The starting design was a 64-residue, three-helix minibinder set against a largely helical surface of the transcriptional repressor NrdR. All structures and binding outcomes here were computed from models of the complex, and none was measured.

Target sequence: MECPKCHHQNSKVNDSRPADGGAAIRRRRECLNCKHRFSTYERIEQIPLLVIKRDGTREEFSQEKLLRGIVRSAEKRPITMEQMQALAQQVENKIREITDQEIESEQIGEFVIPLLMELDEVAYIRFASVYRQFHSRESFLKELQALQDRLSEKNDKK

Starting binder: RENWFLAAAFGDDDDFEERLAALLRAERIAEAGDSEEARRIRRRLDREHEEYLEEAERLYEEQF

The two are predicted to dock like this:
């Protein structure tokens, strides 16, 4: 490991300890040339996921961006920030199970929809209205009618 | 004036079921005949659906 002071390539490790809740190892090092002490962090390499946008361009996947969309859909709904953060993490985990590198933006929404529908149907339709973009009045009204029927069914189950 | 589709899709939760019912009722009136009221409501529904698509596209670019 190159020393940040003298640029010598060799150092010794004086101490190693878990860091970042166990996600990293902090190693305290000493340069073998100048005795300068410095720290390094060792992490499992995580390749950035790329989102293939509808126009074919690529953008790095951002859980924060996904979370903002979920939060907007869940505005004034009885859903906690912890629930929304857990949902965003579940979606990222599902994406990383099927790919190491790239995912289409349309696939991300397909992971969100069933999880959000189980959590809150109003938040679901708000998210789906953006994600699926009901391009005909008929398709939109069909989805809204189906939602109204499901909400009425819940009220009937006492 | 409140856009029916934006209110149903993106509105406040307090009135969601009422807003949904109002939109579905307007659609029934627009389909029921060719009266002046039905024609006026159809034109409004068409215009407001197009406004919804513009807003949904804008939001899609922010989320995806």

The binder's first helix placed F5 and F10 against target F140 and V130, and its second laid F16, L20, L23 and L24 along the target helix spanning L141 to L151. On the third, H49 and Y52 hydrogen-bonded to target backbone, while Y60 rested among target R54, V130 and Y131. Acidic binder side chains paired with target R54, K76, R77 and R137. Each variant was built on the incumbent, the best design so far, and all mutations were in the binder.

The predicted affinity conferred by E57D+L59M roughly equalled that of the start. The shorter aspartate kept the salt bridge to target R54 but lost the hydrogen bond to Q133, and methionine covered target R72 and V130 as leucine had. The start remained the incumbent.

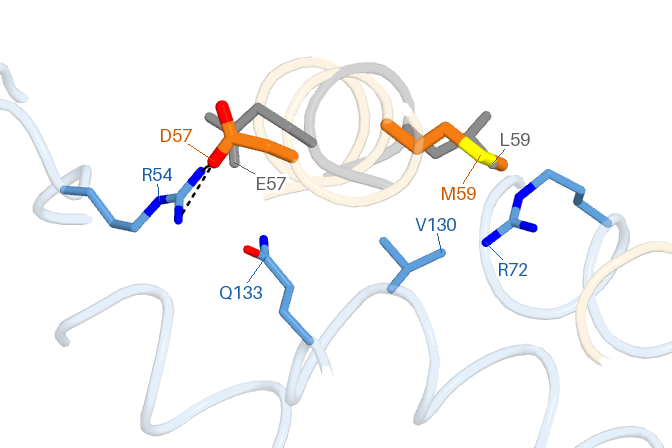
E57D and L59M beside target R54, R72, V130 and Q133, with old side chains gray, new ones orange and target residues blue. The close-ups each come from a single predicted structure, whose polar contacts are dashed; the text follows the consensus of the predictions, so the two can differ.

If tested, A9M+L23K+Y52F+Y60P was expected to come out behind the incumbent. Without its hydroxyl, residue 52 lost its hydrogen bonds to the backbone of target S129 and F134. Proline, a poor helix former, kept none of the contacts of binder Y60. Lysine at 23 shifted from target L141 to L144, and methionine at 9 only grazed the surface. The blame could not be apportioned.

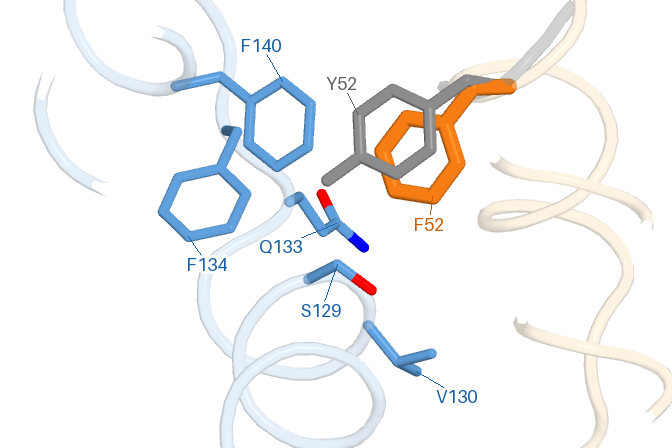
Y52F with target S129, F134 and F140.

After D46E, the modelled affinity for the target was about the same. Aspartate had formed a salt bridge with target R137, whereas glutamate hardly engaged it, suggesting that this ion pair contributed little. The mutation was not kept.

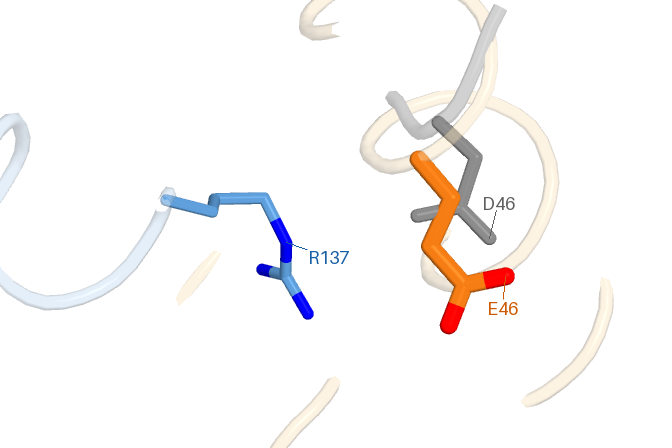
D46E next to target R137.

The computed affinity of E27R+L45Q+D46Y+E62Q exceeded the incumbent's. Positions 27 and 46 gave up their salt bridges to target R137, which now hydrogen-bonded to the glutamine at 45. The new arginine lay against target L141 and bonded to its backbone, while residue 62 stayed peripheral. No single mutation could be credited, and all four were carried forward.

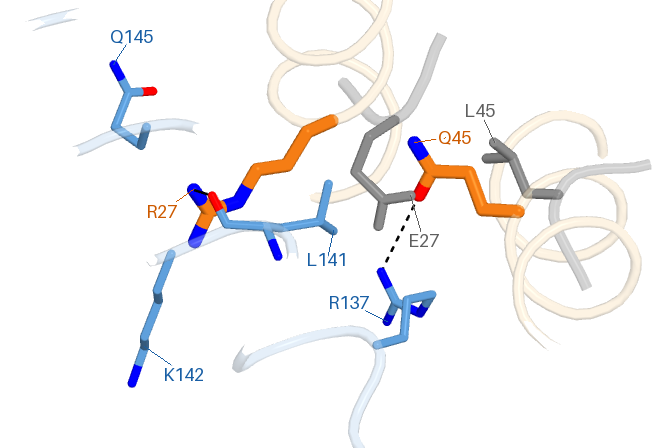
E27R and L45Q near target R137, L141, K142 and Q145.

A9Y+H49F+Q62R+Q63Y was predicted to finish behind this new incumbent. Binder H49 had hydrogen-bonded to the backbone of target F134 and R137, and phenylalanine could offer only nonpolar contact there. The tyrosines found partners, target R126 and V130 for position 9 and R72 for 63, while the arginine found no lasting one. The added aromatic contact apparently did not cover the losses.

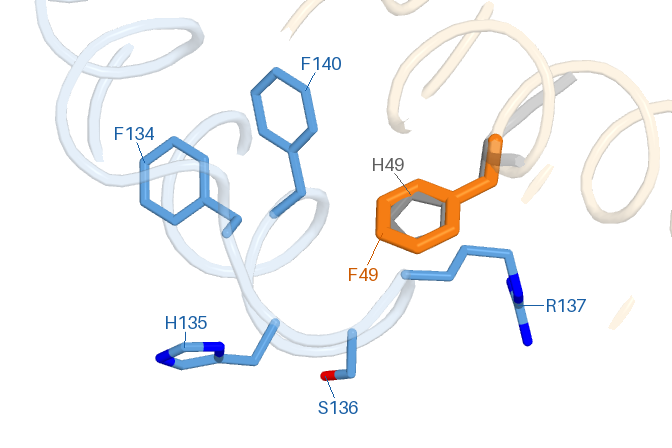
H49F among target F134, H135, S136, R137 and F140.

After Q45L, the predicted affinity was higher, and the restored leucine was kept. Glutamine's hydrogen bond to target R137 disappeared and leucine scarcely met that residue, so the local contacts did not explain the gain. Leucine may have steadied the binder's own helices. Elsewhere, binder D13 regained its salt bridge to target R77.

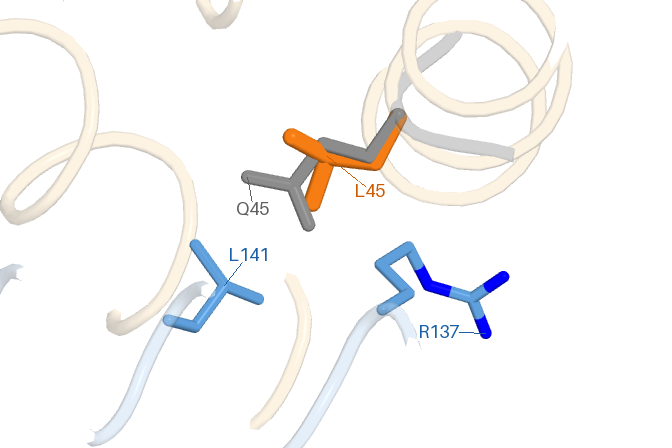
Q45L beside target R137 and L141.

The modelled affinity conferred by A21L+F64Q trailed the incumbent's by a wide margin, and the variant could not be placed reliably. Binder A21 had been marginal, near target Q148, while F64 had leaned on target Y131 and made a backbone hydrogen bond to K53. Losing that terminal ring was a plausible cause, though not an isolated one.

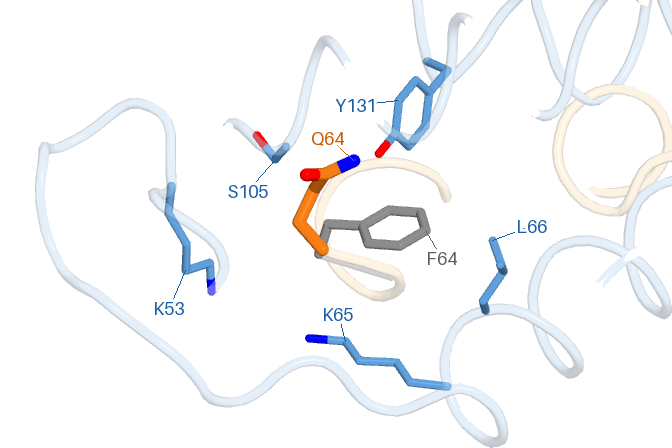
F64Q laid onto the earlier design's pose, near target K53, K65 and Y131.

Put to a test, Y60I was expected to fall far behind the incumbent. The tyrosine had nestled against target R54, V130 and Y131 and hydrogen-bonded to S105. With isoleucine, no convincing complex emerged. A short, branched side chain presumably could neither fill that site nor reach a polar partner.

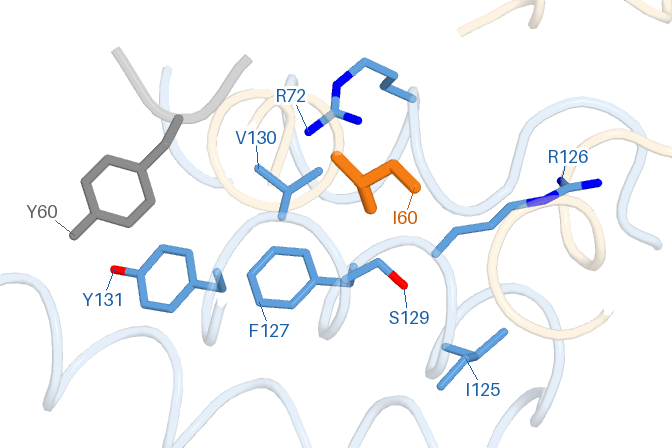
Y60I superposed on the earlier pose, with target F127, S129, V130 and Y131.

After E17W+A21E, the computed affinity was much lower and the binding mode uncertain. Both original residues had only skirted the target, 17 near L151 and N155 and 21 near Q148, so lost contacts did not account for the drop. The added bulk or the relocated charge may have been poorly tolerated.

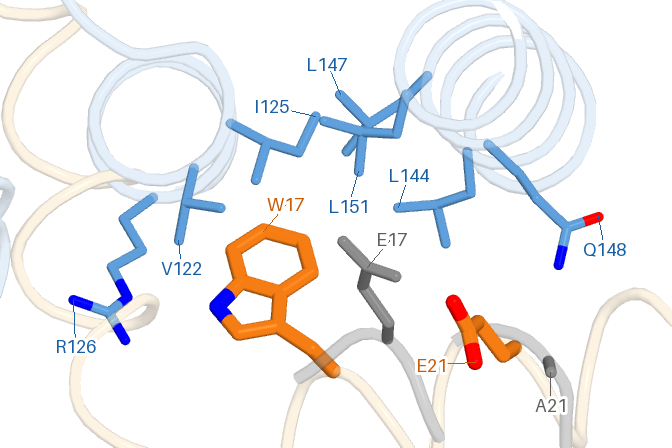
E17W and A21E laid onto the earlier pose, by target L144, L147, Q148 and L151.

The predicted affinity with Y60R fell short of the incumbent's. Arginine contacted target R54 and Q133 and bonded to the backbone of Y131, but it lost V130 and S105 and brought a positive charge close to R54. Its length and polar tip may explain why it fared less badly than isoleucine.

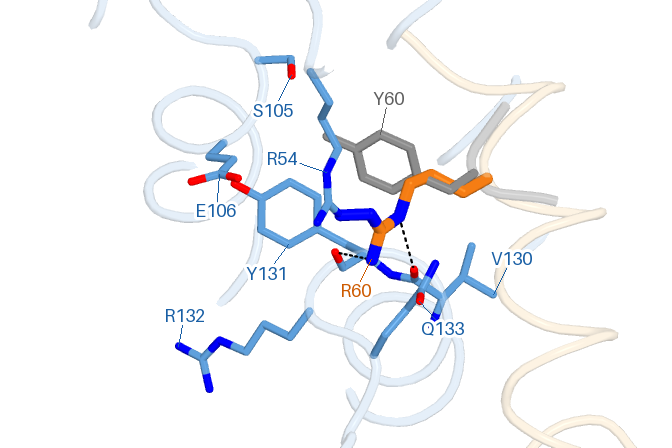
Y60R with target R54, S105, V130, Y131 and Q133.

A9S+L24V+R27K+E57S was expected to come out well behind the incumbent. Valine at 24 no longer reached target L144, and lysine at 27 lacked the salt bridge that arginine made with target E138 in the incumbent. Serine at 57 gave up both the pairing with target R54 and the hydrogen bond to Q133, while serine at 9 changed little. Several separate losses probably added up.

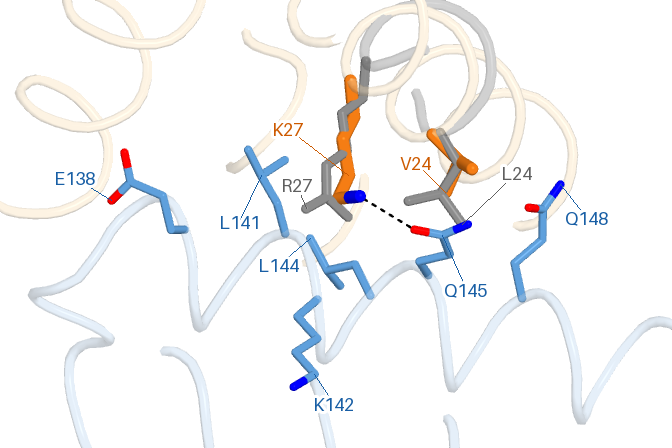
L24V and R27K along target E138, L141, L144, Q145 and Q148.

After Y52L, the modelled affinity dropped sharply, and no dependable placement remained. The tyrosine ring had lain against target S129, F134 and F140, with hydrogen bonds to the backbone of the first two. Leucine offered neither ring nor hydroxyl, so hydrophobicity alone seemed insufficient here.

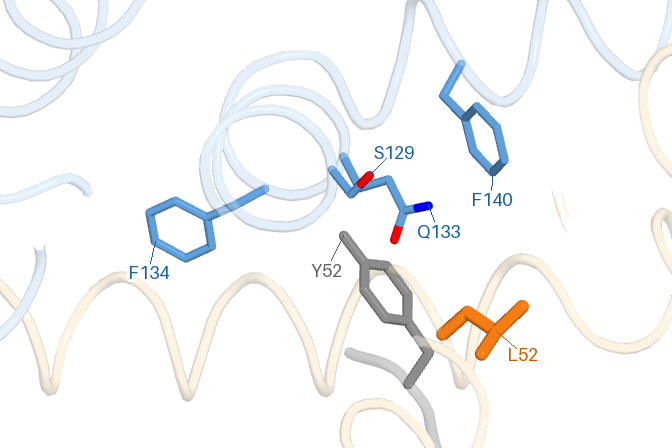
Y52L beside target S129, Q133, F134 and F140.

The computed affinity conferred by L20K+L23E+L45Y+Y60L lagged far behind the incumbent's, with no trustworthy complex to inspect. Charges replaced the leucines that had covered target L141, L144 and L147, and position 60 again lost its tyrosine. Either change could have been costly, and any effect of the tyrosine at 45 was masked.

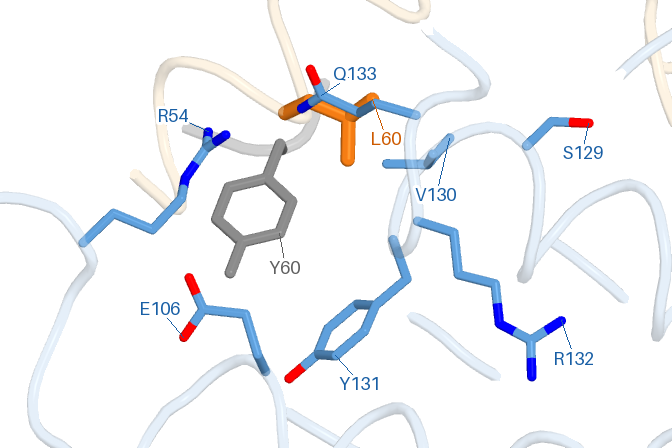
Y60L superposed on the earlier pose, near target R54, V130, Y131 and Q133.

If tested, Y46D+L59E was expected to finish about level with the incumbent. Aspartate restored the salt bridge to target R137, and glutamate added one to target R72 while still touching V130. However, binder F10, F16 and L20 lost contact with target S129, L151 and L147, respectively. The new ion pairs brought no net predicted gain, and the incumbent stood.

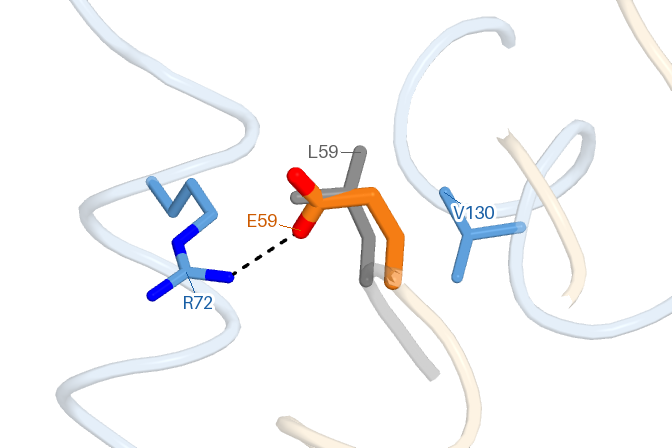
L59E with target R72 and V130.

After F10H+D12I+A21E+L23F, the predicted affinity was far lower and the binder's position unresolved. Binder F10 had covered target S129 and V130, D12 had paired with target K76, and L23 had sat on target L141. The variant made the first more polar, the second uncharged and the third bulkier, besides adding an acid at 21, so no single cause stood out.

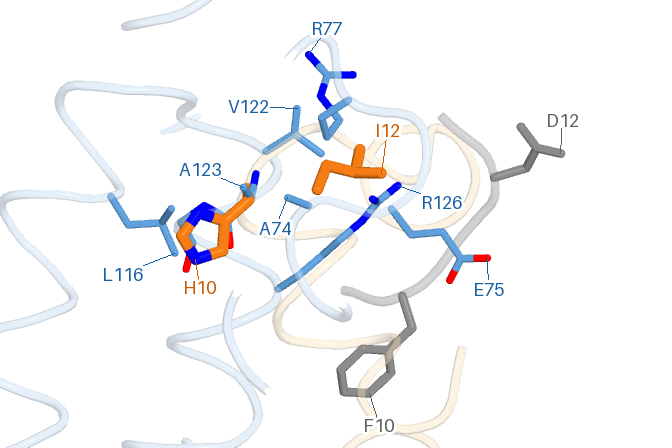
F10H and D12I laid onto the earlier pose, near target E75, R77, V122 and R126.

The modelled affinity conferred by A8I+L59E surpassed the incumbent's, and both mutations were kept. Isoleucine presented a larger hydrophobic side chain to target L144, which alanine had already touched, and glutamate again paired with target R72 while resting on V130. Since L59E had only drawn level alongside Y46D, either A8I helped here or Y46D had cancelled a benefit there.

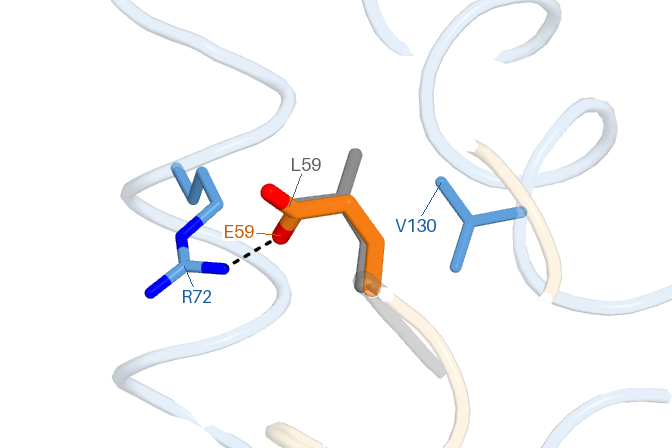
L59E facing target R72 and V130.

E17F+R27L was predicted to land far behind that incumbent, and it yielded no credible binding geometry. Binder E17 had touched target L151, while R27 had combined a salt bridge to target E138 with contact on L141. Leucine could not keep that ion pair, but an aromatic residue at 17 had also featured in an earlier steep decline, so both mutations remained suspect.

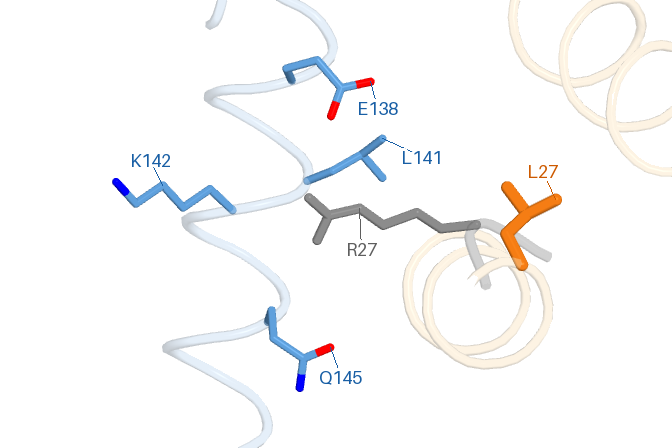
R27L superposed on the earlier pose, with target E138, L141, K142 and Q145.

The best design overall was the one produced by A8I+L59E, which differed from the start by A8I+E27R+D46Y+L59E+E62Q. Its predicted binding was far better than the start's, and its interface was modelled with confidence.

Final binder: RENWFLAIAFGDDDDFEERLAALLRARRIAEAGDSEEARRIRRRLYREHEEYLEEAEREYEQQF

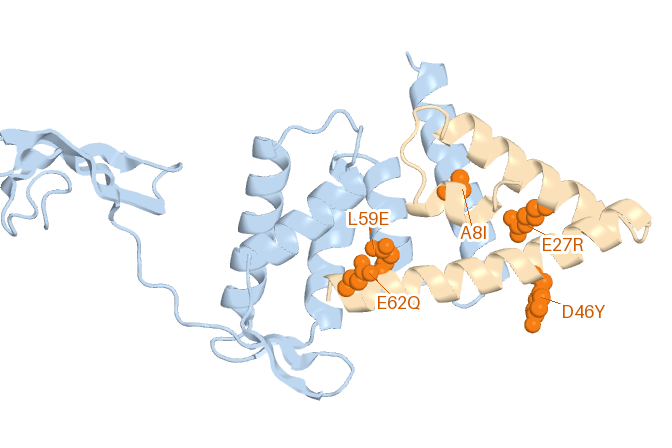
The whole final complex, with the target pale blue, the binder pale orange and side chains that differ from the start as orange spheres.

The predictions most clearly favored tyrosines at binder positions 52 and 60, each combining ring contact with hydrogen bonding, the former at target S129 and F134 and the latter between V130, Y131 and S105. They also preferred leucine to glutamine at 45. On the weaker evidence of combined mutations, they favored histidine at 49 for the target backbone, phenylalanines at 10 and 64, and aliphatic side chains at 8, 20, 23 and 24 over target L141 and L144. The best model paired binder D12, R27, E57 and E59 with target K76, E138, R54 and R72, respectively, whereas a salt bridge to target R137 appeared dispensable. The predictions argued against aliphatic replacements for either tyrosine and against arginine at 60 beside target R54, and more tentatively against charges at binder positions 20 and 23, aromatics at 17 and larger residues at 21.